Researcher: The target is glutathione transferase: MKIYQARIAPNPRRVRIFLAEKDIAMEYVEVDIQKGEQYSPEFKQKNVLGLLPVLELDDGSHLSESIAICRYFEEVQPEPLLFGRDAKEKAIVEMWIRRCDFYFMFPTGMCFQNTSDYFKGLKRQVPEWGELCREKSAKFFNLLNNHFEHNDYLAGDYFSIADISAFCTVDFAKVIQQRIQPEHTHLQRWYDAVAARPSSKA

The starting nanobody, numbered sequentially along its chain, is: EVQLVESGGGLVQPGRSLTLSCAASGFDLSDYDTGWYRQAPGKQRELVAAIVLLSTEYADSVKGRFTISRDNAKNSIYLQMNSLRPEDTALYYCAAETLLGGTRPNYWGQGTQVTVSS

Predicted starting complex, target first:
């Protein structure tokens, strides 16, 4: 098996951290997103959306969506559990995954894609939309700080794929000049705890 | 051997300009997020300017006065400091930070002193 990825992109990083938490070795294949390799007809045979990451299974079939890939490996090797144990925990973890994807990763990515010269010539940009998304990303930093006042992790007192997702997005937000601020004391505590895990370097 | 070496610091009068340089050896700066930090006496180290991919970021206190740039051919970054003020007095550090989720270690220079005084 191998995973097509871009090392600097947050969604492939979710998978790298997840697999490291499970001590699963993987071959990673770099895709040059500045050259637009993900938009080639050849790459679209692997993922019709031209997005990263993509898991290639041993039978040559392909699975995309970072959370779907993580869920596949949770089923193959359940321990340590990262999607929750019982129906309630699984639902809470899913709730936070979706919150992070829709209200944190998506606006952060939209700001980056629509305001940065990194994508100039690769896609049509709408700078005003990007700037609105910057505001949404900043609001989520505040939401996380408030949440972590009373919680050790996103889903409660246990580490999960939701924390991995939020952590990757907090780091990624540097591309839109969003950083943990001095007043974000609870967010900083959580960030430092996740960053102290060996898997954070994957 | 991996090094970041800052230069260009010194004593300057208020309102004048100074250019800081940081040369990297033993690694390629284009593989890192790069930036300038400063620490005034009795204060915490703060970000002054950064290049993250192609995007630049500046502290509010230096916007419009300072400009960060990178020259990949010289494996160096620069900080152009215009309209210097006494509150810009600090030890200035060059940093190369792991690109967004990379596995490379972070590197810091030893710093170069900038003093803005009459």
């Amino acid at each position: 098996m191998k995973i097509y990825q871009a090392r600097i992109a947050p969604n492939p990083r979710r998978v790298r951290i997840f697999l490291a938490e499970k001590d699963i070795a993987m071959e990673y294949v770099e895709v040059d997103i500045q050259k637009g390799e993900q938009y080639s007809p050849e790459f679209k045979q692997k993922n019709v959306l031209g997005l990263l990451p993509v898991l290639e299974l041993d039978d040559g079939s392909h699975l995309s969506e970072s959370i779907a890939i993580c869920r596949y490996f949770e089923e193959v090797q359940p321990e340590p559990l990262l999607f929750g144990r019982d129906a309630k925990e699984k639902a809470i973890v899913e709730m936070w995954i979706r919150r992070c994807d829709f209200y944190f990763m998506f606006p952060t990515g939209m700001c980056f894609q629509n305001t940065s010269d990194y994508f100039k010539g690769l896609k049509r940009q709408v700078p005003e939309w990007g700037e609105l998304c910057r505001e949404k990303s900043a609001k989520f930093f505040n939401l996380l700080n408030n949440h972590f006042e009373h919680n050790d992790y996103l889903a409660g007192d246990y580490f999960s794929i939701a924390d991995i997702s939020a952590f990757c997005t907090v780091d990624f937000a540097k591309v839109i000049q969003q950083r943990i601020q001095p007043e974000h004391t609870h967010l900083q505590r959580w960030y430092d705890a996740v960053a102290a895990r060996p898997s954070s370097k994957a | 051997e991996v090094q970041l070496v800052e230069s260009g610091g010194g004593l300057v009068q208020p309102g004048r300009s100074l250019t800081l340089s940081c040369a990297a050896s033993g690694f390629d700066l284009s593989d890192y997020d790069t930036g300038w930090y400063r620490q005034a006496p009795g204060k915490q180290r703060e970000l002054v300017a950064a290049i993250v991919l192609l995007s630049t970021e500046y502290a509010d206190s230096v916007k419009g006065r300072f400009t960060i740039s990178r020259d990949n051919a010289k494996n160096s970054i620069y900080l152009q400091m215009n309209s210097l003020r006494p509150e810009d007095t600090a030890l200035y550090y060059c940093a190369a930070e792991t690109l967004l989720g990379g596995t490379r270690p972070n590197y810091w220079g030893q710093g170069t002193q900038v003093t803005v005084s009459s």

Modeller: All structures and binding changes here are computed predictions, not measurements.

Researcher: Is binding preserved with alanine in place of Glu57, in the binder's CDR2?

Modeller: No, predicted binding is reduced. A negative charge goes, but neither version has a reliable pose to explain the loss. The starting nanobody remains the parent sequence.

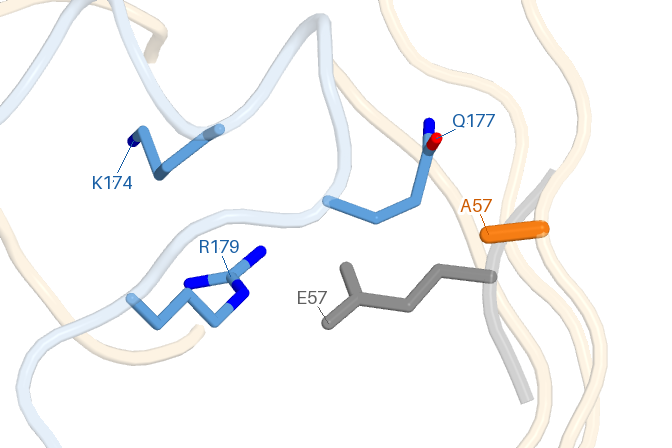
Alanine (orange) in place of Glu57 (gray), with target Lys174, Gln177 and Arg179 in blue. Each close-up shows one of several predicted models, with close polar atoms joined by dashes; the text follows the consensus of the predictions, so the two can differ.

Researcher: Does glutamate in place of Arg104, in CDR3, make the association less stable?

Modeller: Yes, the modelled association is less stable. The charge reverses, but both binders are too uncertainly placed to say why that hurts.

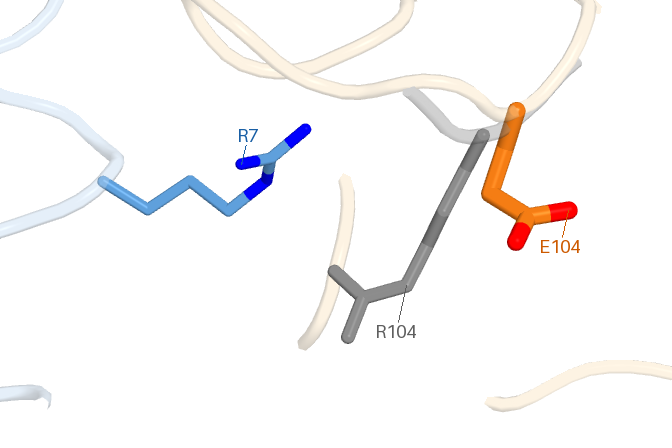
Glutamate in place of Arg104, with target Arg7.

Researcher: Does histidine in place of CDR3's Leu100 give the target a stronger partner?

Modeller: No, a weaker one is predicted. A polar ring replaces a hydrophobic side chain, again without dependable contacts to interpret.

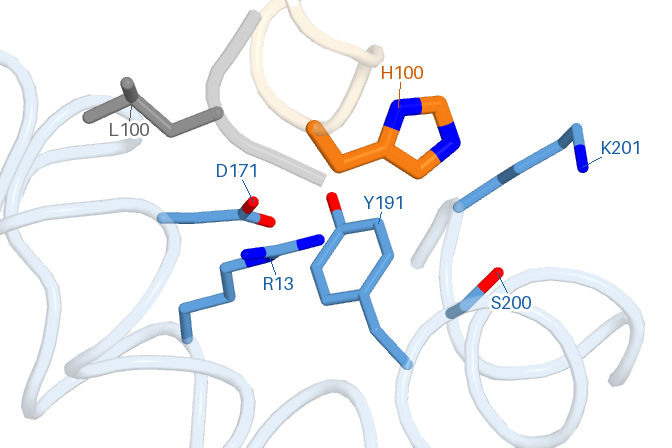
Histidine in place of Leu100, with target Arg13, Asp171 and Tyr191.

Researcher: With tryptophan in place of Gly102, also in CDR3, how well does the nanobody bind?

Modeller: Probably less well, by the prediction. Tryptophan adds bulk and removes flexibility, but no clear pose shows whether either matters.

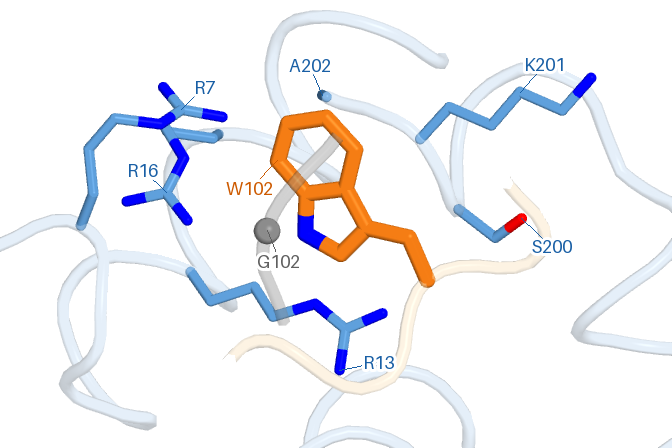
Tryptophan in place of Gly102, with target Arg13, Ser200 and Lys201.

Researcher: Is binding preserved with proline in place of Gly102?

Modeller: Preserved and improved, in the model. A credible pose emerges, with Pro102 resting against target Ser200 and Lys201. Proline restricts the backbone, so it may hold CDR3 in a shape that fits. This variant becomes the parent sequence.

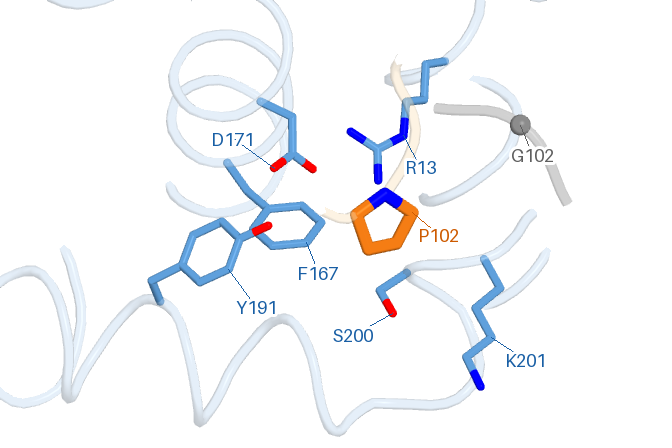
Proline in place of Gly102, with target Ser200 and Lys201.

Researcher: Does glutamate in place of CDR2's Val52 destabilize the association?

Modeller: Yes, it is predicted to be far less stable. Valine lies against target Lys174 and Val175, whereas the variant has no reliable pose. Burying a carboxylate there probably costs more than the nearby lysine can repay.

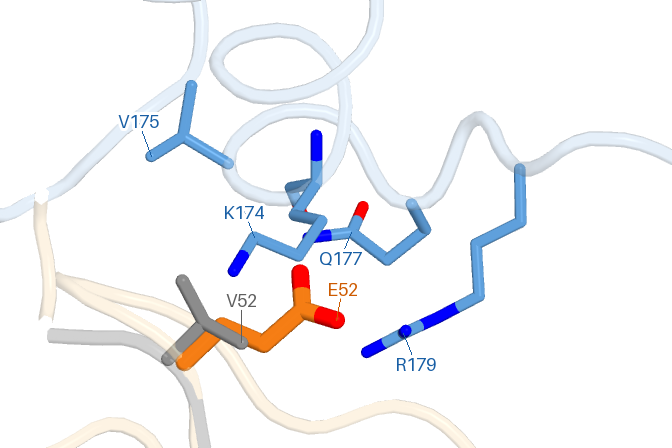
Glutamate in place of Val52, with target Lys174 and Val175.

Researcher: Does glutamate in place of the binder's Leu100 make a stronger partner?

Modeller: No, a much weaker one is expected. Leucine touches target Ile8 and Val175, and with glutamate the binder's placement becomes uncertain. Those hydrophobic neighbours likely accommodate a charge poorly.

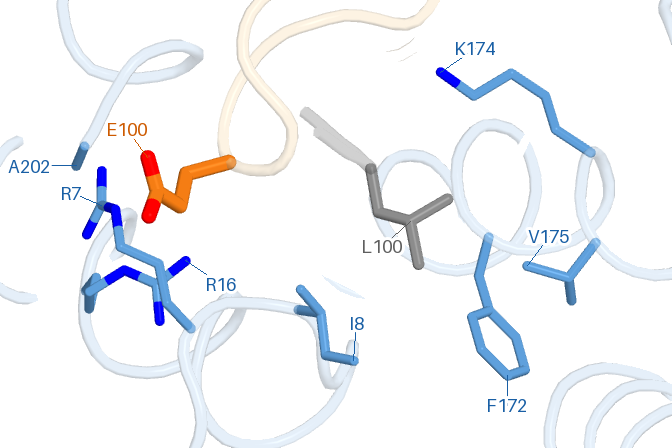
Glutamate in place of Leu100, with target Ile8 and Val175.

Researcher: How well does it bind with tryptophan in place of Asp33, in CDR1?

Modeller: Probably far less well, according to the model. Aspartate forms a salt bridge with target Lys174, while the variant finds no convincing pose. A large neutral ring cannot supply that charge pairing and may also crowd the site.

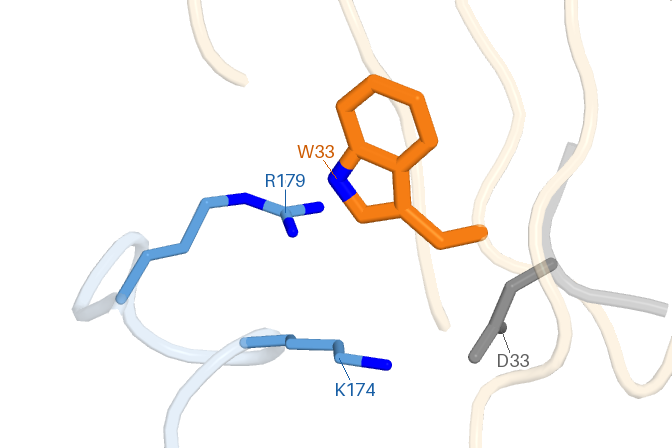
Tryptophan in place of Asp33, with target Lys174 and Arg179.

Researcher: Is binding preserved with tryptophan in place of the binder's Leu100?

Modeller: No, predicted binding falls sharply. Leucine's fit against target Ile8 and Val175 gives way to an unresolved pose. Tryptophan is hydrophobic too, so its size may be the difficulty.

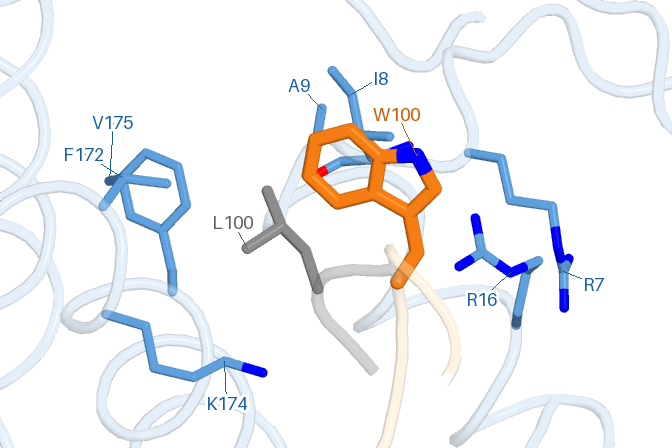
Tryptophan in place of Leu100, with target Ile8, Phe172 and Val175.

Researcher: Does glycine in place of Leu100 make the association less stable?

Modeller: No, the computed association becomes more stable. Leucine's packing against target Ile8 and Val175 goes, but the glycine backbone hydrogen-bonds to target Arg13. Since histidine, glutamate and tryptophan all fare worse than leucine, the loop may benefit more from room and flexibility here than from a side chain. Gly100 joins Pro102 in the parent sequence.

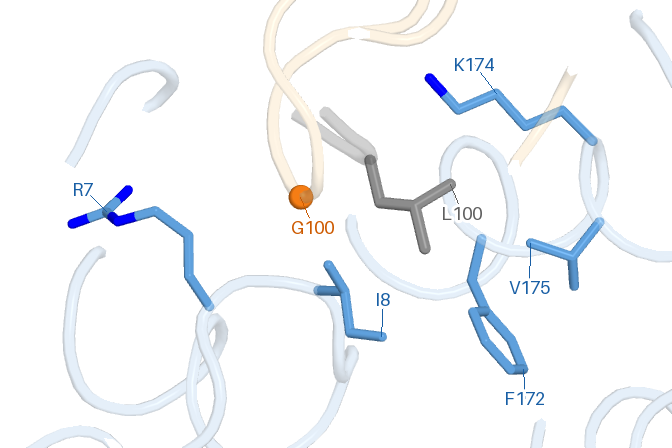
Glycine in place of Leu100, with target Ile8, Phe172 and Val175.

Researcher: Does isoleucine in place of Thr103, in CDR3, give the target a stronger partner?

Modeller: No, a far weaker one in the prediction. Threonine's backbone hydrogen-bonds to target Asp171 and Tyr191, and its hydroxyl engages both the backbone and side chain of Asp171. Isoleucine only grazes target Arg7 and Lys201, and binder Pro102 loses contact with target Ser200. Both side chains are beta-branched, which suggests the hydroxyl helps anchor the loop.

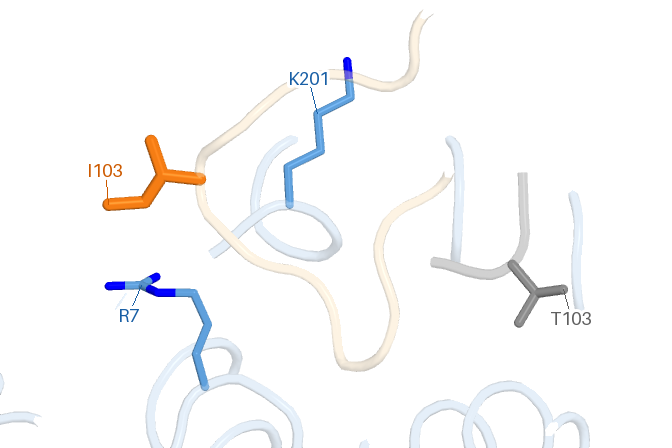
Isoleucine in place of Thr103, with target Arg7 and Lys201.

Researcher: With serine in place of its Pro102, how well does the nanobody bind?

Modeller: Probably less well, as modelled. Proline's contacts with target Ser200 and Lys201 disappear, and serine makes no lasting ones. Binder Leu99 trades target Ile8 for Phe172, and binder Gly100 gains a backbone hydrogen bond to target Arg16, but binder Asp33 and Glu97 both lose their salt bridges to target Lys174. Proline's rigidity seems to organize contacts well beyond its own.

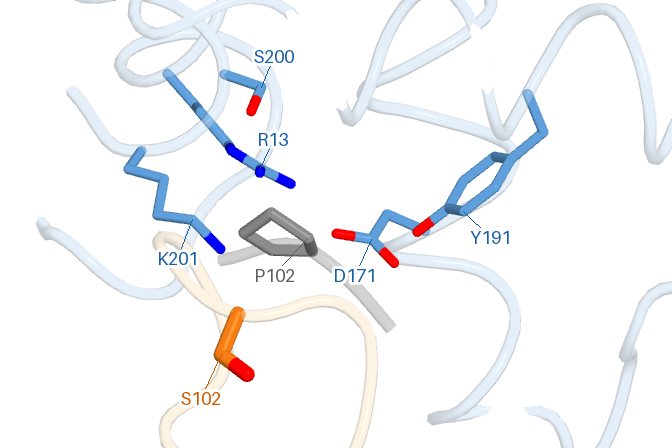
Serine in place of Pro102, with target Arg13, Ser200 and Lys201.

Researcher: Is binding preserved with asparagine in place of the binder's Thr103?

Modeller: No, it is predicted to drop. Asparagine keeps the backbone hydrogen bonds to target Asp171 and Tyr191, sits against Asp171 and Lys174, and hydrogen-bonds to Arg179. These additions apparently fail to replace the bonds between threonine's hydroxyl and Asp171.

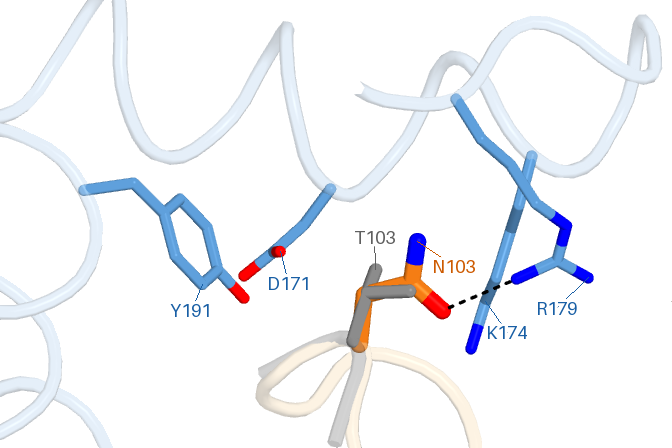
Asparagine in place of Thr103, with target Asp171, Lys174, Arg179 and Tyr191.

Researcher: With Gly100 now in the parent sequence, does glutamate in place of Val52 destabilize the association?

Modeller: Yes, modelled stability again falls steeply. Valine's contact with target Lys174 and Val175 gives way to no dependable pose, so the altered CDR3 does not appear to make a charge here tolerable.

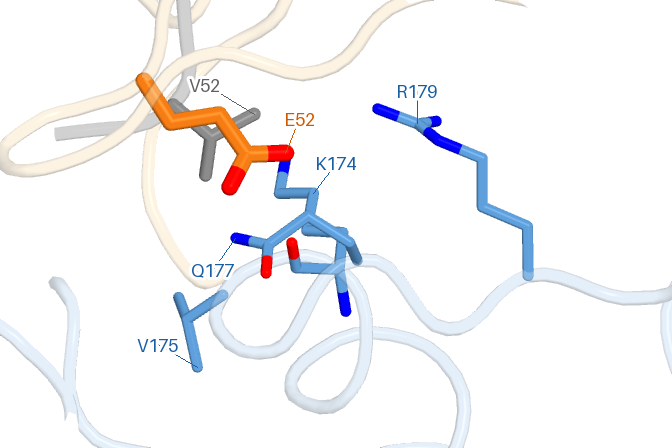
Glutamate in place of Val52, with target Lys174, Val175 and Arg179.

Researcher: Does aspartate in place of CDR3's Asn106 make a stronger partner?

Modeller: Yes, a stronger one is predicted. Asparagine has no consistent target contact, while aspartate forms a salt bridge with target Lys201. The side chains are nearly the same shape, so the added charge is the likely cause. Asp106 enters the parent sequence.

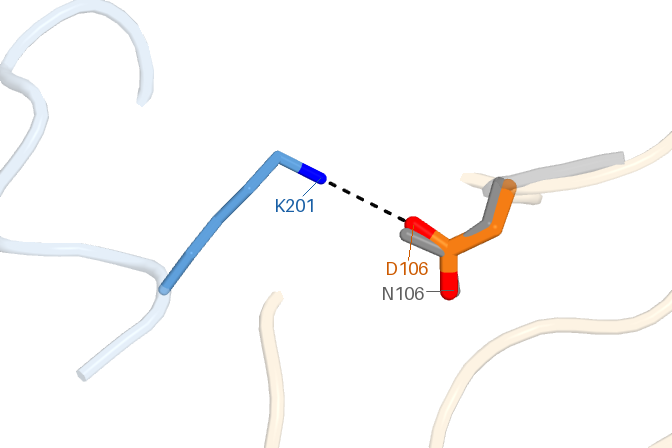
Aspartate in place of Asn106, with target Lys201.

Researcher: How well does that parent sequence bind with serine in place of Pro102?

Modeller: Probably far less well, the model indicates. Proline nestles against target Ser200 and Lys201, whereas the serine variant cannot be placed reliably. Asp106 seems unable to compensate for a looser loop, so proline stays.

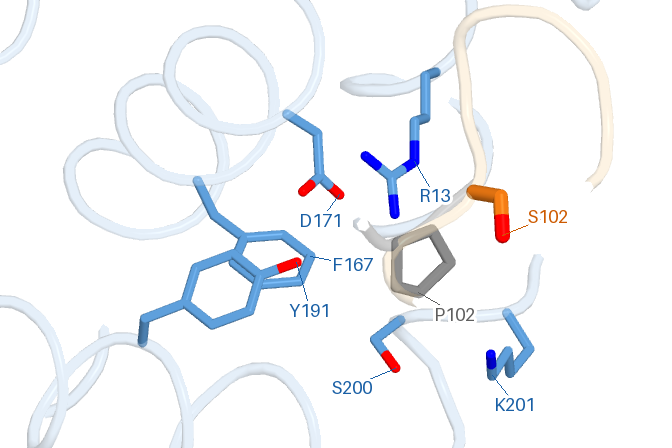
Serine in place of Pro102, with target Phe167, Ser200 and Lys201.

Researcher: Which design is best overall?

Modeller: The one with the Gly100, Pro102 and Asp106 substitutions. It is predicted to bind far better than the start, with moderate confidence in its interface: EVQLVESGGGLVQPGRSLTLSCAASGFDLSDYDTGWYRQAPGKQRELVAAIVLLSTEYADSVKGRFTISRDNAKNSIYLQMNSLRPEDTALYYCAAETLGGPTRPDYWGQGTQVTVSS

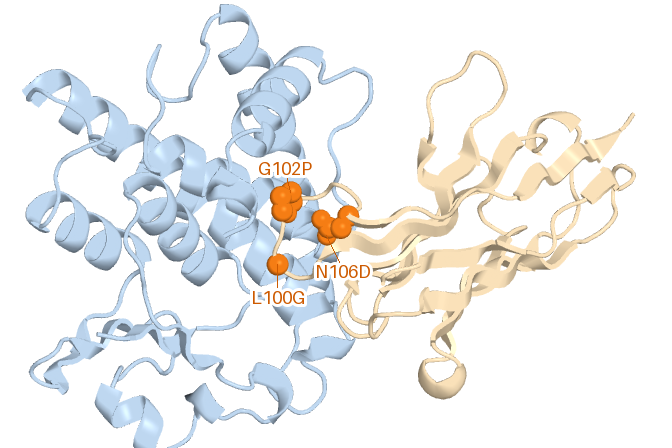
The final complex, with the target pale blue, the binder pale orange and the substituted side chains as orange spheres.

Researcher: What does this target want from a binder?

Modeller: The predictions favor acidic side chains facing its basic ones: binder Asp33 and Glu97 at target Lys174, binder Glu57 at target Arg179, and binder Asp106 at target Lys201. Binder Arg104 supplies the reverse pairing with target Asp192.

They also favor a hydrophobic stretch in CDR2, where Val52, Leu53 and Leu54 together cover target Ile8, Phe112, Tyr118, Lys174 and Val175, although no variant tests those two leucines. In CDR3, they favor glycine at 100 for a backbone bond to target Arg13, rigid proline at 102, and threonine's hydroxyl at 103 for target Asp171.

They argue against negative charge at binder positions 52 and 100, bulky rings at 33, 100 and 102, and giving up either Pro102 or Thr103.